# Mutating a nanobody against an Rrf2 family regulator

The surface this nanobody covers is built from the end of a helix near the target's N-terminus, the loop that follows it, a neighbouring loop, and one face of a helix much later in the chain. It offers exposed backbone and small nonpolar side chains, with charged residues nearby. The target is an Rrf2 family transcriptional regulator from Chloroflexota.

Target sequence: MSIFQINRRTDYALRILIELAVQADVCLPAREISQRTNVPKAFLHKIMVDLARAGLIQTQPGPGGGLLLSVSTNQINMQQILEAMEGPICLNVCLLRPHECPRDQICPGHDFWGRLQTTIVQQLRATTLADLAAEAVQLRQQPRRRDHIPYVIPGQDVVVNSLPLLRKGEA

Starting nanobody: QLQLVESGGGLVQAGGSLRLSCTASGSSYFMGWFRQGPGKEREFVAVILVRRGDTYYVDSVKGRFTISRDNAKNTLYLQMNSLKSEDTAVYYCAASTIGSLLSMDYWGKGTRVTVSS

In silico complex, binder last:
């Protein structure tokens, strides 16, 4: 079990939004989006409801109907996408209502979670759907090399031989 | 059958500005600019979705380059400001008539931009 892992539906929602961002047609049929993104039909309706509720997409009925973005791609950021699918980003319950926990003023954990949450939210706000669409164009032109992994793979340890541990009482 | 003709390339000093133009002989869903530097592969620079008006840029040019289109003249522009030596390349106008930003099917011959330090 992983901590801080997004739901599969959230990853699917991101694929759908990117597909809408890179297609010429203002409005795309849901079946075509599902086929192009490999999003299973079973997930599609609920994802569409959540995205529409968040104001990120709207639907048009009838022939020539389908899905379209409700706003410009540079006005949609990753925080909005994640919160549409996952609810508000909150790393610890004590951050929802500051000052309600009587230990807030003396809790270093509260402060740590607050700083981490701020960093995460800032990065999510900084990335727009337009940024992701531009990256999709780049990747179609020059696909990422298979050995290029610019992130920590979960479960890999830091090489311990690089940092001797200080023993208690040494200075 | 769509023909794309670029113009406006040249030599410019770092920090300077240049405007590229591309005249198209017909309609397309997307128009954009790609570039190829010496010894490098062609890379995406900017694209505009003609109907929606959305613009997408590679990170290295955001805030410095602006893509725009004059519908009456069927002409695409790339305004390049704060030019750097890394911007030296042949710039190609590209278009897609089949409706996907991820597949450009028509290309111009290119216009050379050289940024001197």
């Amino acid at each position: 079990m992983s901590i801080f892992q997004i739901n599969r539906r959230t990853d699917y929602a991101l694929r759908i939004l990117i597909e809408l961002a890179v297609q010429a047609d203002v409005c795309l049929p849901a079946r075509e989006i599902s086929q192009r993104t490999n999003v299973p039909k079973a997930f599609l309706h609920k994802i569409m409801v959540d995205l529409a509720r968040a104001g990120l997409i709207q639907t048009q009925p009838g022939p020539g109907g389908g899905l379209l973005l409700s706003v410009s791609t540079n006005q949609i950021n990753m925080q909005q996408i994640l919160e549409a699918m996952e609810g508000p980003i909150c790393l610890n319950v004590c951050l929802l209502r500051p000052h309600e926990c009587p230990r807030d003023q003396i809790c270093p954990g509260h402060d740590f979670w607050g700083r981490l949450q701020t960093t995460i939210v800032q990065q999510l706000r900084a990335t727009t759907l337009a940024d992701l669409a531009a990256e999709a164009v780049q990747l179609r032109q020059q696909p990422r090399r298979r050995d290029h992994i610019p992130y920590v793979i979960p479960g890999q340890d830091v090489v311990v031989n690089s940092l001797p541990l200080l023993r208690k009482g040494e200075a | 059958q769509l023909q794309l003709v670029e113009s406006g390339g040249g030599l410019v000093q770092a920090g300077g500005s240049l405007r590229l133009s591309c005249t198209a002989s017909g309609s397309s869903y997307f128009m954009g600019w790609f570039r190829q530097g010496p010894g490098k592969e062609r890379e995406f620079v900017a694209v505009i979705l003609v109907r929606r008006g959305d613009t997408y840029y590679v990170d290295s040019v955001k805030g410095r380059f602006t893509i725009s289109r004059d519908n009456a003249k069927n002409t695409l522009y790339l305004q390049m400001n704060s030019l750097k030596s890394e911007d030296t390349a042949v710039y190609y106008c590209a278009a897609s008539t089949i409706g996907s930003l991820l597949s450009m099917d028509y290309w111009g011959k290119g216009t050379r931009v050289t940024v001197s330090s």

Numbering is sequential along each chain and follows no antibody scheme. All structures and effects described here are computed predictions, untested by experiment.

At the start, binder Y29 and F30 in CDR1 lie against the target's Q23–A24 loop, while G99 and L101 in CDR3 form main-chain hydrogen bonds with target A24 and V22. In and around CDR2, R52, D54 and Y56 engage target A21 and T73. The framework meets the later helix, where binder F34 and F44 make contact and K62 forms a salt bridge with target D131.

## D54N

Binder D54 hydrogen bonds to both the backbone and the side chain of target T73. Replacing its carboxylate with an amide is expected to reduce affinity sharply. The mutant cannot be placed reliably on the target, so there are no new contacts to read. T73 may need the stronger acceptor that aspartate provides. The starting design remains the current lead.

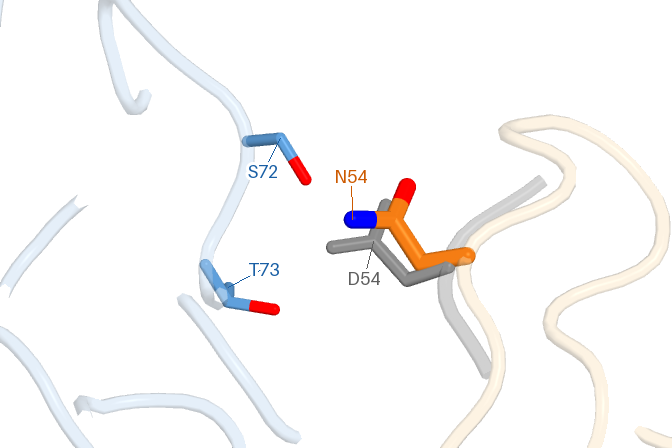
D54N overlaid on the earlier pose near target S72 and T73, with the old side chain gray, the new one orange and target residues blue. Each close-up shows one of several predicted models, with close polar atoms joined by dashes; some don't hold up in repeat predictions, and the text doesn't count them.

## Y29I

This mutation puts a branched aliphatic side chain where binder Y29 rests against target A24. It is expected to reduce affinity greatly, and no dependable binding mode emerges. A flat ring probably covers this loop in a way isoleucine cannot, and the tyrosine stays.

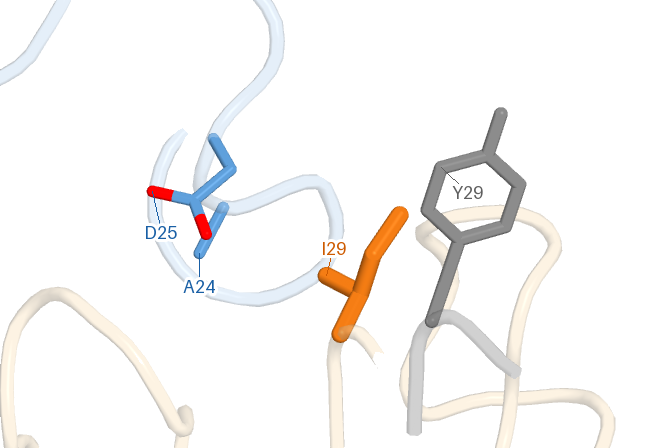
Y29I beside target A24 and D25.

## S100Q

In CDR3, binder S100 only grazes target V22 and Q23. Lengthening it to glutamine is expected to reduce affinity by a wide margin, leaving the complex poorly defined. Such light contacts do not explain the loss, though space may be tight between the backbone-bonded binder residues 99 and 101. Serine is kept.

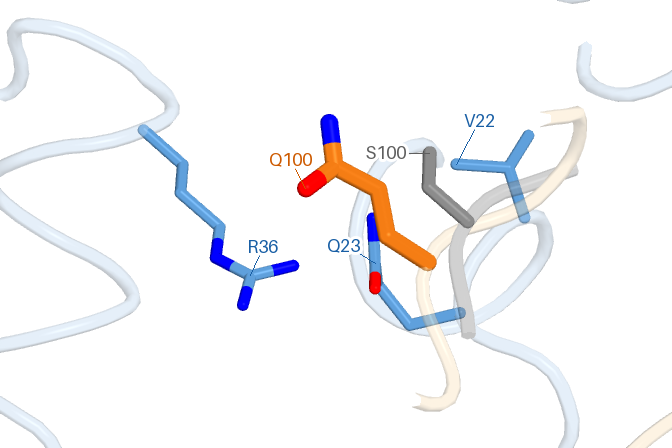
S100Q with target V22, Q23 and R36.

## L49K

Binder L49, at the start of CDR2, makes only glancing contact with target A21 and Q23. Lysine, longer and positively charged, is expected to enhance affinity, and this mutant becomes the current lead.

K49 hydrogen bonds to the backbone of target A21 and Q23 and lies against D25, forming a salt bridge. Nearby, binder R51 gains a hydrogen bond to the target's D25 backbone, binder R52 switches from the backbone of target A21 to that of L69, and binder Y56 loses its packing against A21. The likely benefit is that an ammonium group can satisfy carbonyls exposed at the helix end while also pairing with an acid.

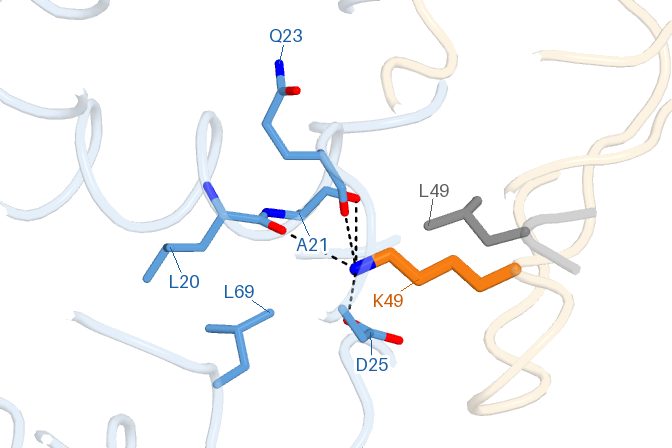
L49K among target L20, A21, Q23, D25 and L69.

## S100H

With K49 in place, binder S100 still just brushes target V22 and Q23. An imidazole ring here is expected to reduce affinity severely, and the mutant, lacking a convincing docked arrangement, is set aside. Histidine and glutamine can both hydrogen bond, so their shared problem is plausibly size.

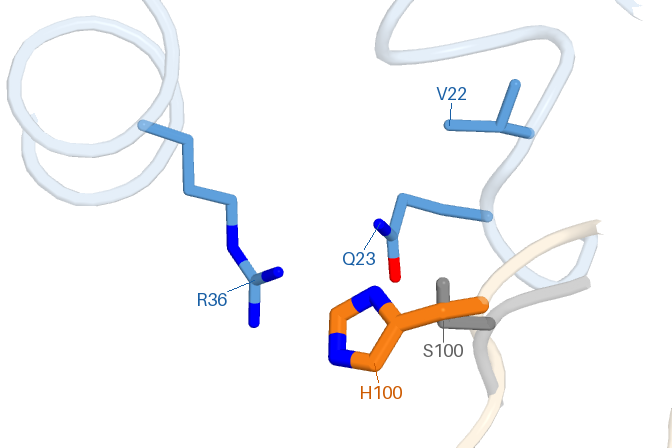
S100H superimposed on the earlier pose, with target V22, Q23 and R36.

## L102Y

Binder L102 in CDR3 touches target V22, A136 and V137, bridging the two helices. Exchanging it for tyrosine is expected to reduce affinity substantially. No trustworthy complex results, perhaps because a long, rigid ring cannot settle where leucine does. The current lead is unchanged.

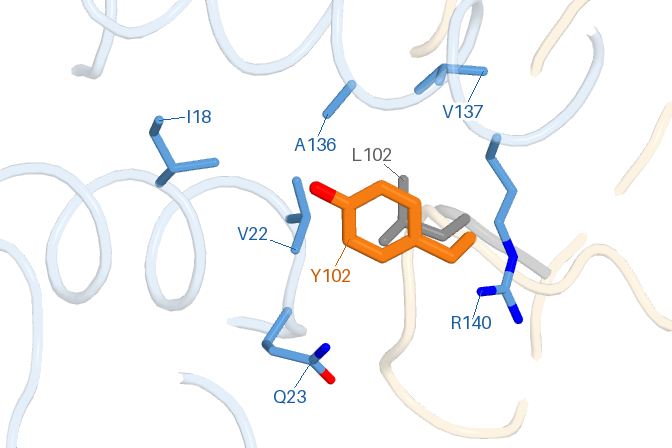
L102Y laid over the earlier pose, with target I18, V22, Q23, A136, V137 and R140.

## K49E

Here the charge is reversed on binder K49, which bonds to the target's A21 and Q23 backbone and pairs with D25. The reversal is expected to reduce affinity steeply, and the nanobody's placement becomes uncertain. Glutamate cannot donate hydrogen bonds to carbonyls and would probably repel D25. That fits the predicted order of lysine, then leucine, then glutamate, and K49 is retained.

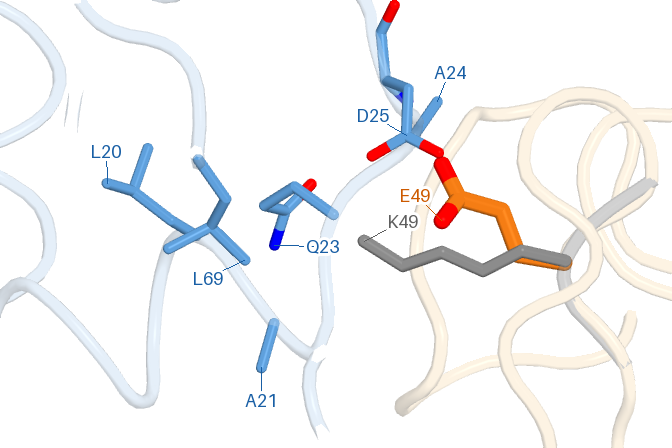
K49E on the earlier pose, near target A21, Q23 and D25.

## Y56D

Just past CDR2, binder Y56 hydrogen bonds to the backbone of target A21 and nestles against T73, A130, A133 and A134. Aspartate in its place is expected to reduce affinity greatly, with no well-defined complex. A short acid would presumably fall short of A21 and leave the alanine patch uncovered. Y56 stays.

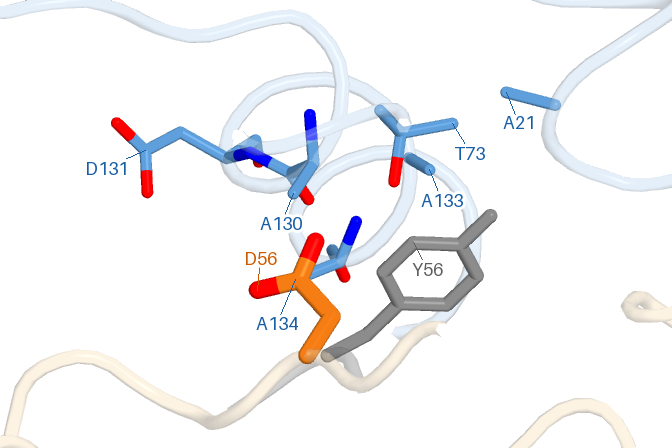
Y56D overlaid on the earlier pose, with target A21, T73, A130, D131, A133 and A134.

## F30G

This mutant removes the side chain of binder F30, which lies across target Q23 and A24. The removal is expected to reduce affinity drastically and is not carried forward. No reliable interface is available to inspect, but lost packing and a more flexible CDR1 could both contribute.

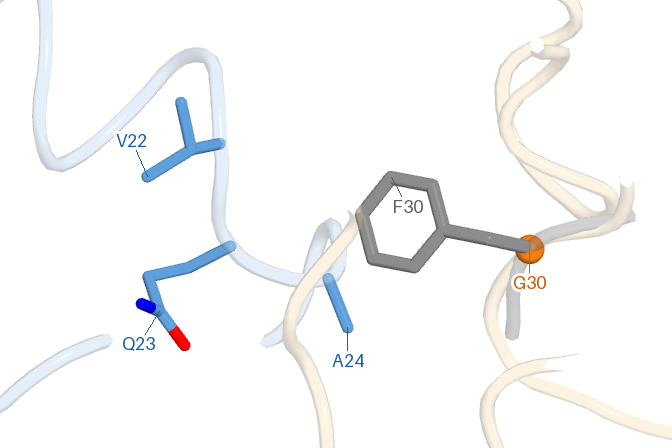
F30G placed on the earlier pose beside target V22, Q23 and A24.

## G99K

Binder G99 holds target A24 through a hydrogen bond between their backbones. Giving it a lysine side chain is expected to enhance affinity, so the current lead now carries L49K and G99K.

K99 keeps that bond and adds packing against A24. Elsewhere, the backbone of binder F44 gains a hydrogen bond to target Q141, while binder F34 loses a contact with target V137 and binder D54 loses a bond to target S72. No salt bridge appears for K99, so the gain may owe more to added contact or a steadier CDR3 than to charge.

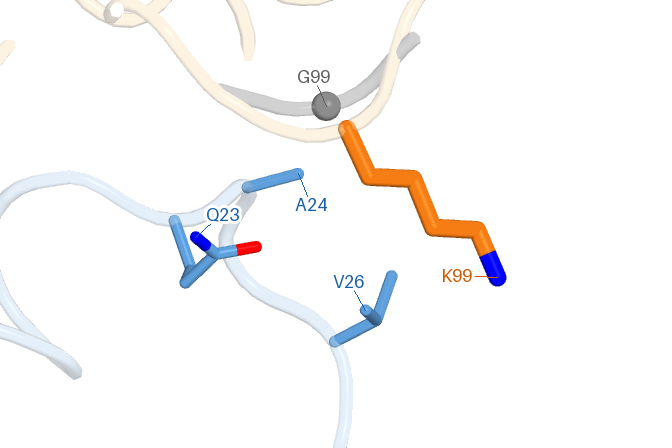
G99K with target Q23, A24 and V26.

## Y56K

In the current lead, binder Y56 hydrogen bonds to target T73 as well as the A21 backbone, and still covers the alanine patch. Substituting lysine is expected to reduce affinity heavily. The mutant finds no settled orientation and is dropped. Lysine has length and a donor group, but probably lacks the broad face this patch needs.

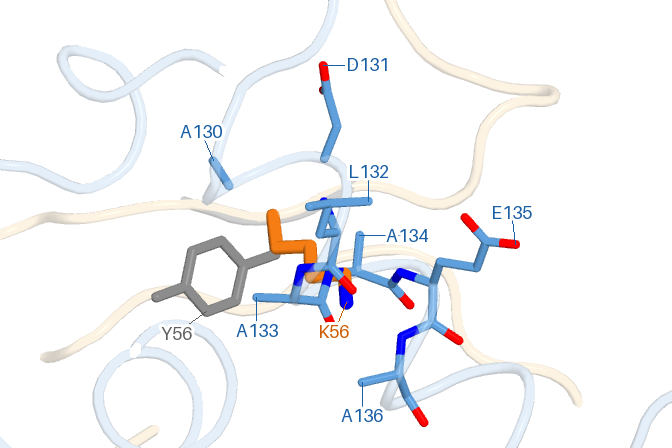
Y56K superimposed on the earlier pose, alongside target A130 through A136.

## F30Y

A hydroxyl is added to binder F30, the ring resting on target Q23 and A24. This is expected to reduce affinity sharply, and the binding geometry is no longer dependable. The contacts give no clear reason, although the hydroxyl might be crowded or buried without a partner. Phenylalanine remains.

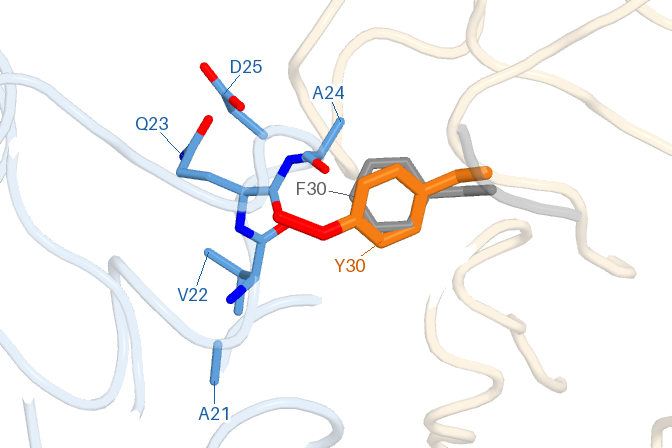
F30Y next to target A21 through D25.

## F30E

Glutamate next replaces the same binder ring over target Q23 and A24. It too is expected to reduce affinity greatly, yielding no credible placement, and F30 is kept. Taken with glycine and tyrosine, this suggests a site that needs nonpolar bulk of a particular size.

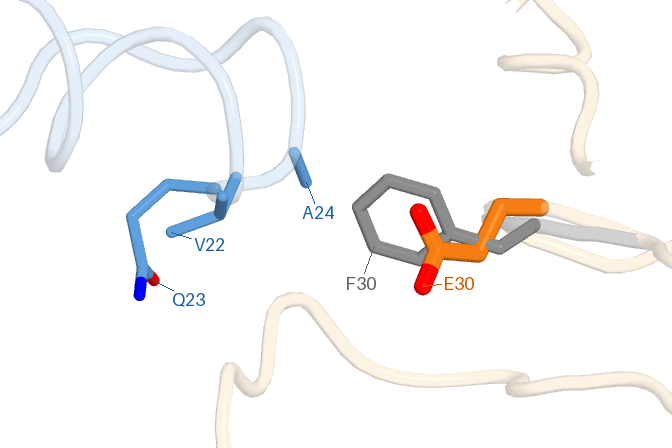
F30E laid over the earlier pose, with target V22, Q23 and A24.

## Y56Q

Glutamine offers a neutral amide in place of binder Y56, which links target A21 and T73 to the later helix. The exchange is expected to reduce affinity severely, with the complex left unresolved, so the current lead stands. Acidic, basic and neutral replacements all fare badly, which points to the ring and its well-positioned hydroxyl as the probable requirement.

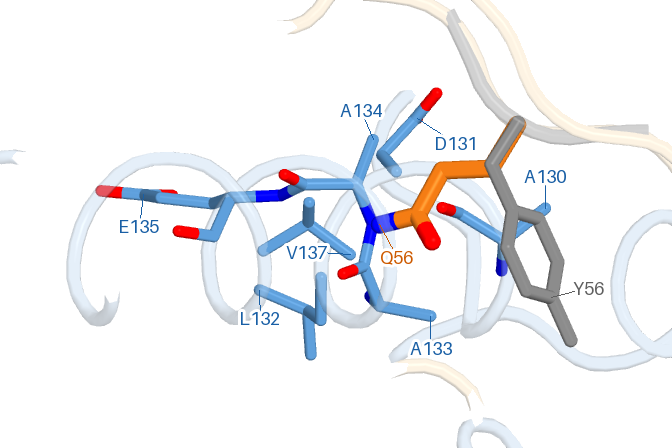
Y56Q on the earlier pose, near target A130, A133, A134 and V137.

## L102E

Binder L102 now contacts target V22, A136, V137 and R140. Changing it to glutamate is expected to enhance affinity, and the mutant takes over as the current lead.

E102 gives up the leucine's packing and forms a salt bridge with target R36. Binder S100 gains hydrogen bonds to target Q23 and R36, and binder F30 reaches target V22, while binder Y56 loses its hydrogen bond to T73. The new polar network apparently outweighs the lost packing. Tyrosine at this position added bulk without offering R36 a negative charge.

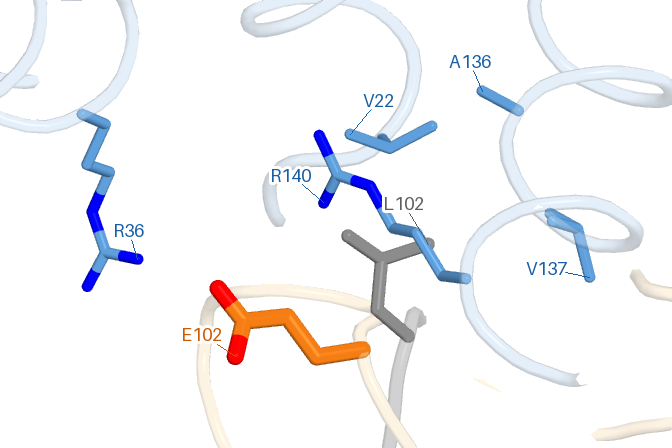
L102E with target V22, R36, A136, V137 and R140.

## L49K, G99K and L102E together

The best design of the series carries these three mutations. It is expected to enhance affinity greatly over the start, and its interface is modelled with confidence.

Final nanobody: QLQLVESGGGLVQAGGSLRLSCTASGSSYFMGWFRQGPGKEREFVAVIKVRRGDTYYVDSVKGRFTISRDNAKNTLYLQMNSLKSEDTAVYYCAASTIKSLESMDYWGKGTRVTVSS

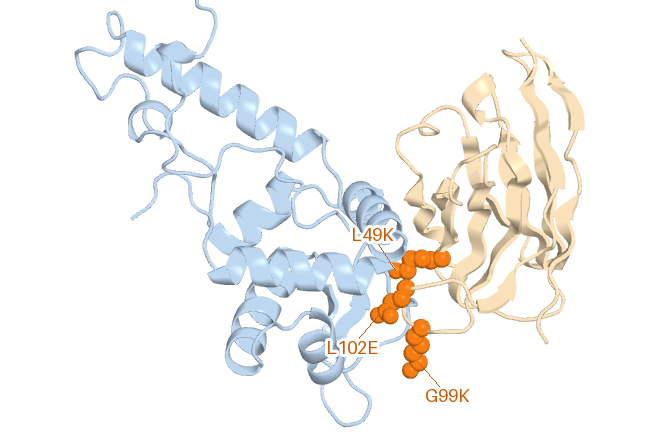
The whole final complex, with the target pale blue, the binder pale orange and the side chains from L49K, G99K and L102E as orange spheres.

## What this target wants from a binder

The predictions favor a binder that grips the exposed backbone from target L20 to D25 and complements the surrounding charges. On the binder, that means lysine at 49 for the carbonyls and target D25, and glutamate at 102 for target R36. The main-chain bonds from binder positions 99 and 101 persist, with lysine preferred over glycine at 99.

They also favor keeping the binder's aromatic residues, with Y29 and F30 over the target loop and Y56 spanning target A21 and the alanine patch. Aspartate suits binder position 54, facing target T73, and a small serine suits position 100. The changes to avoid, on these predictions, are removing those rings, adding a hydroxyl at 30, placing an acid at 49, swapping the acid at 54 for an amide, enlarging 100, and putting a bulky ring at 102.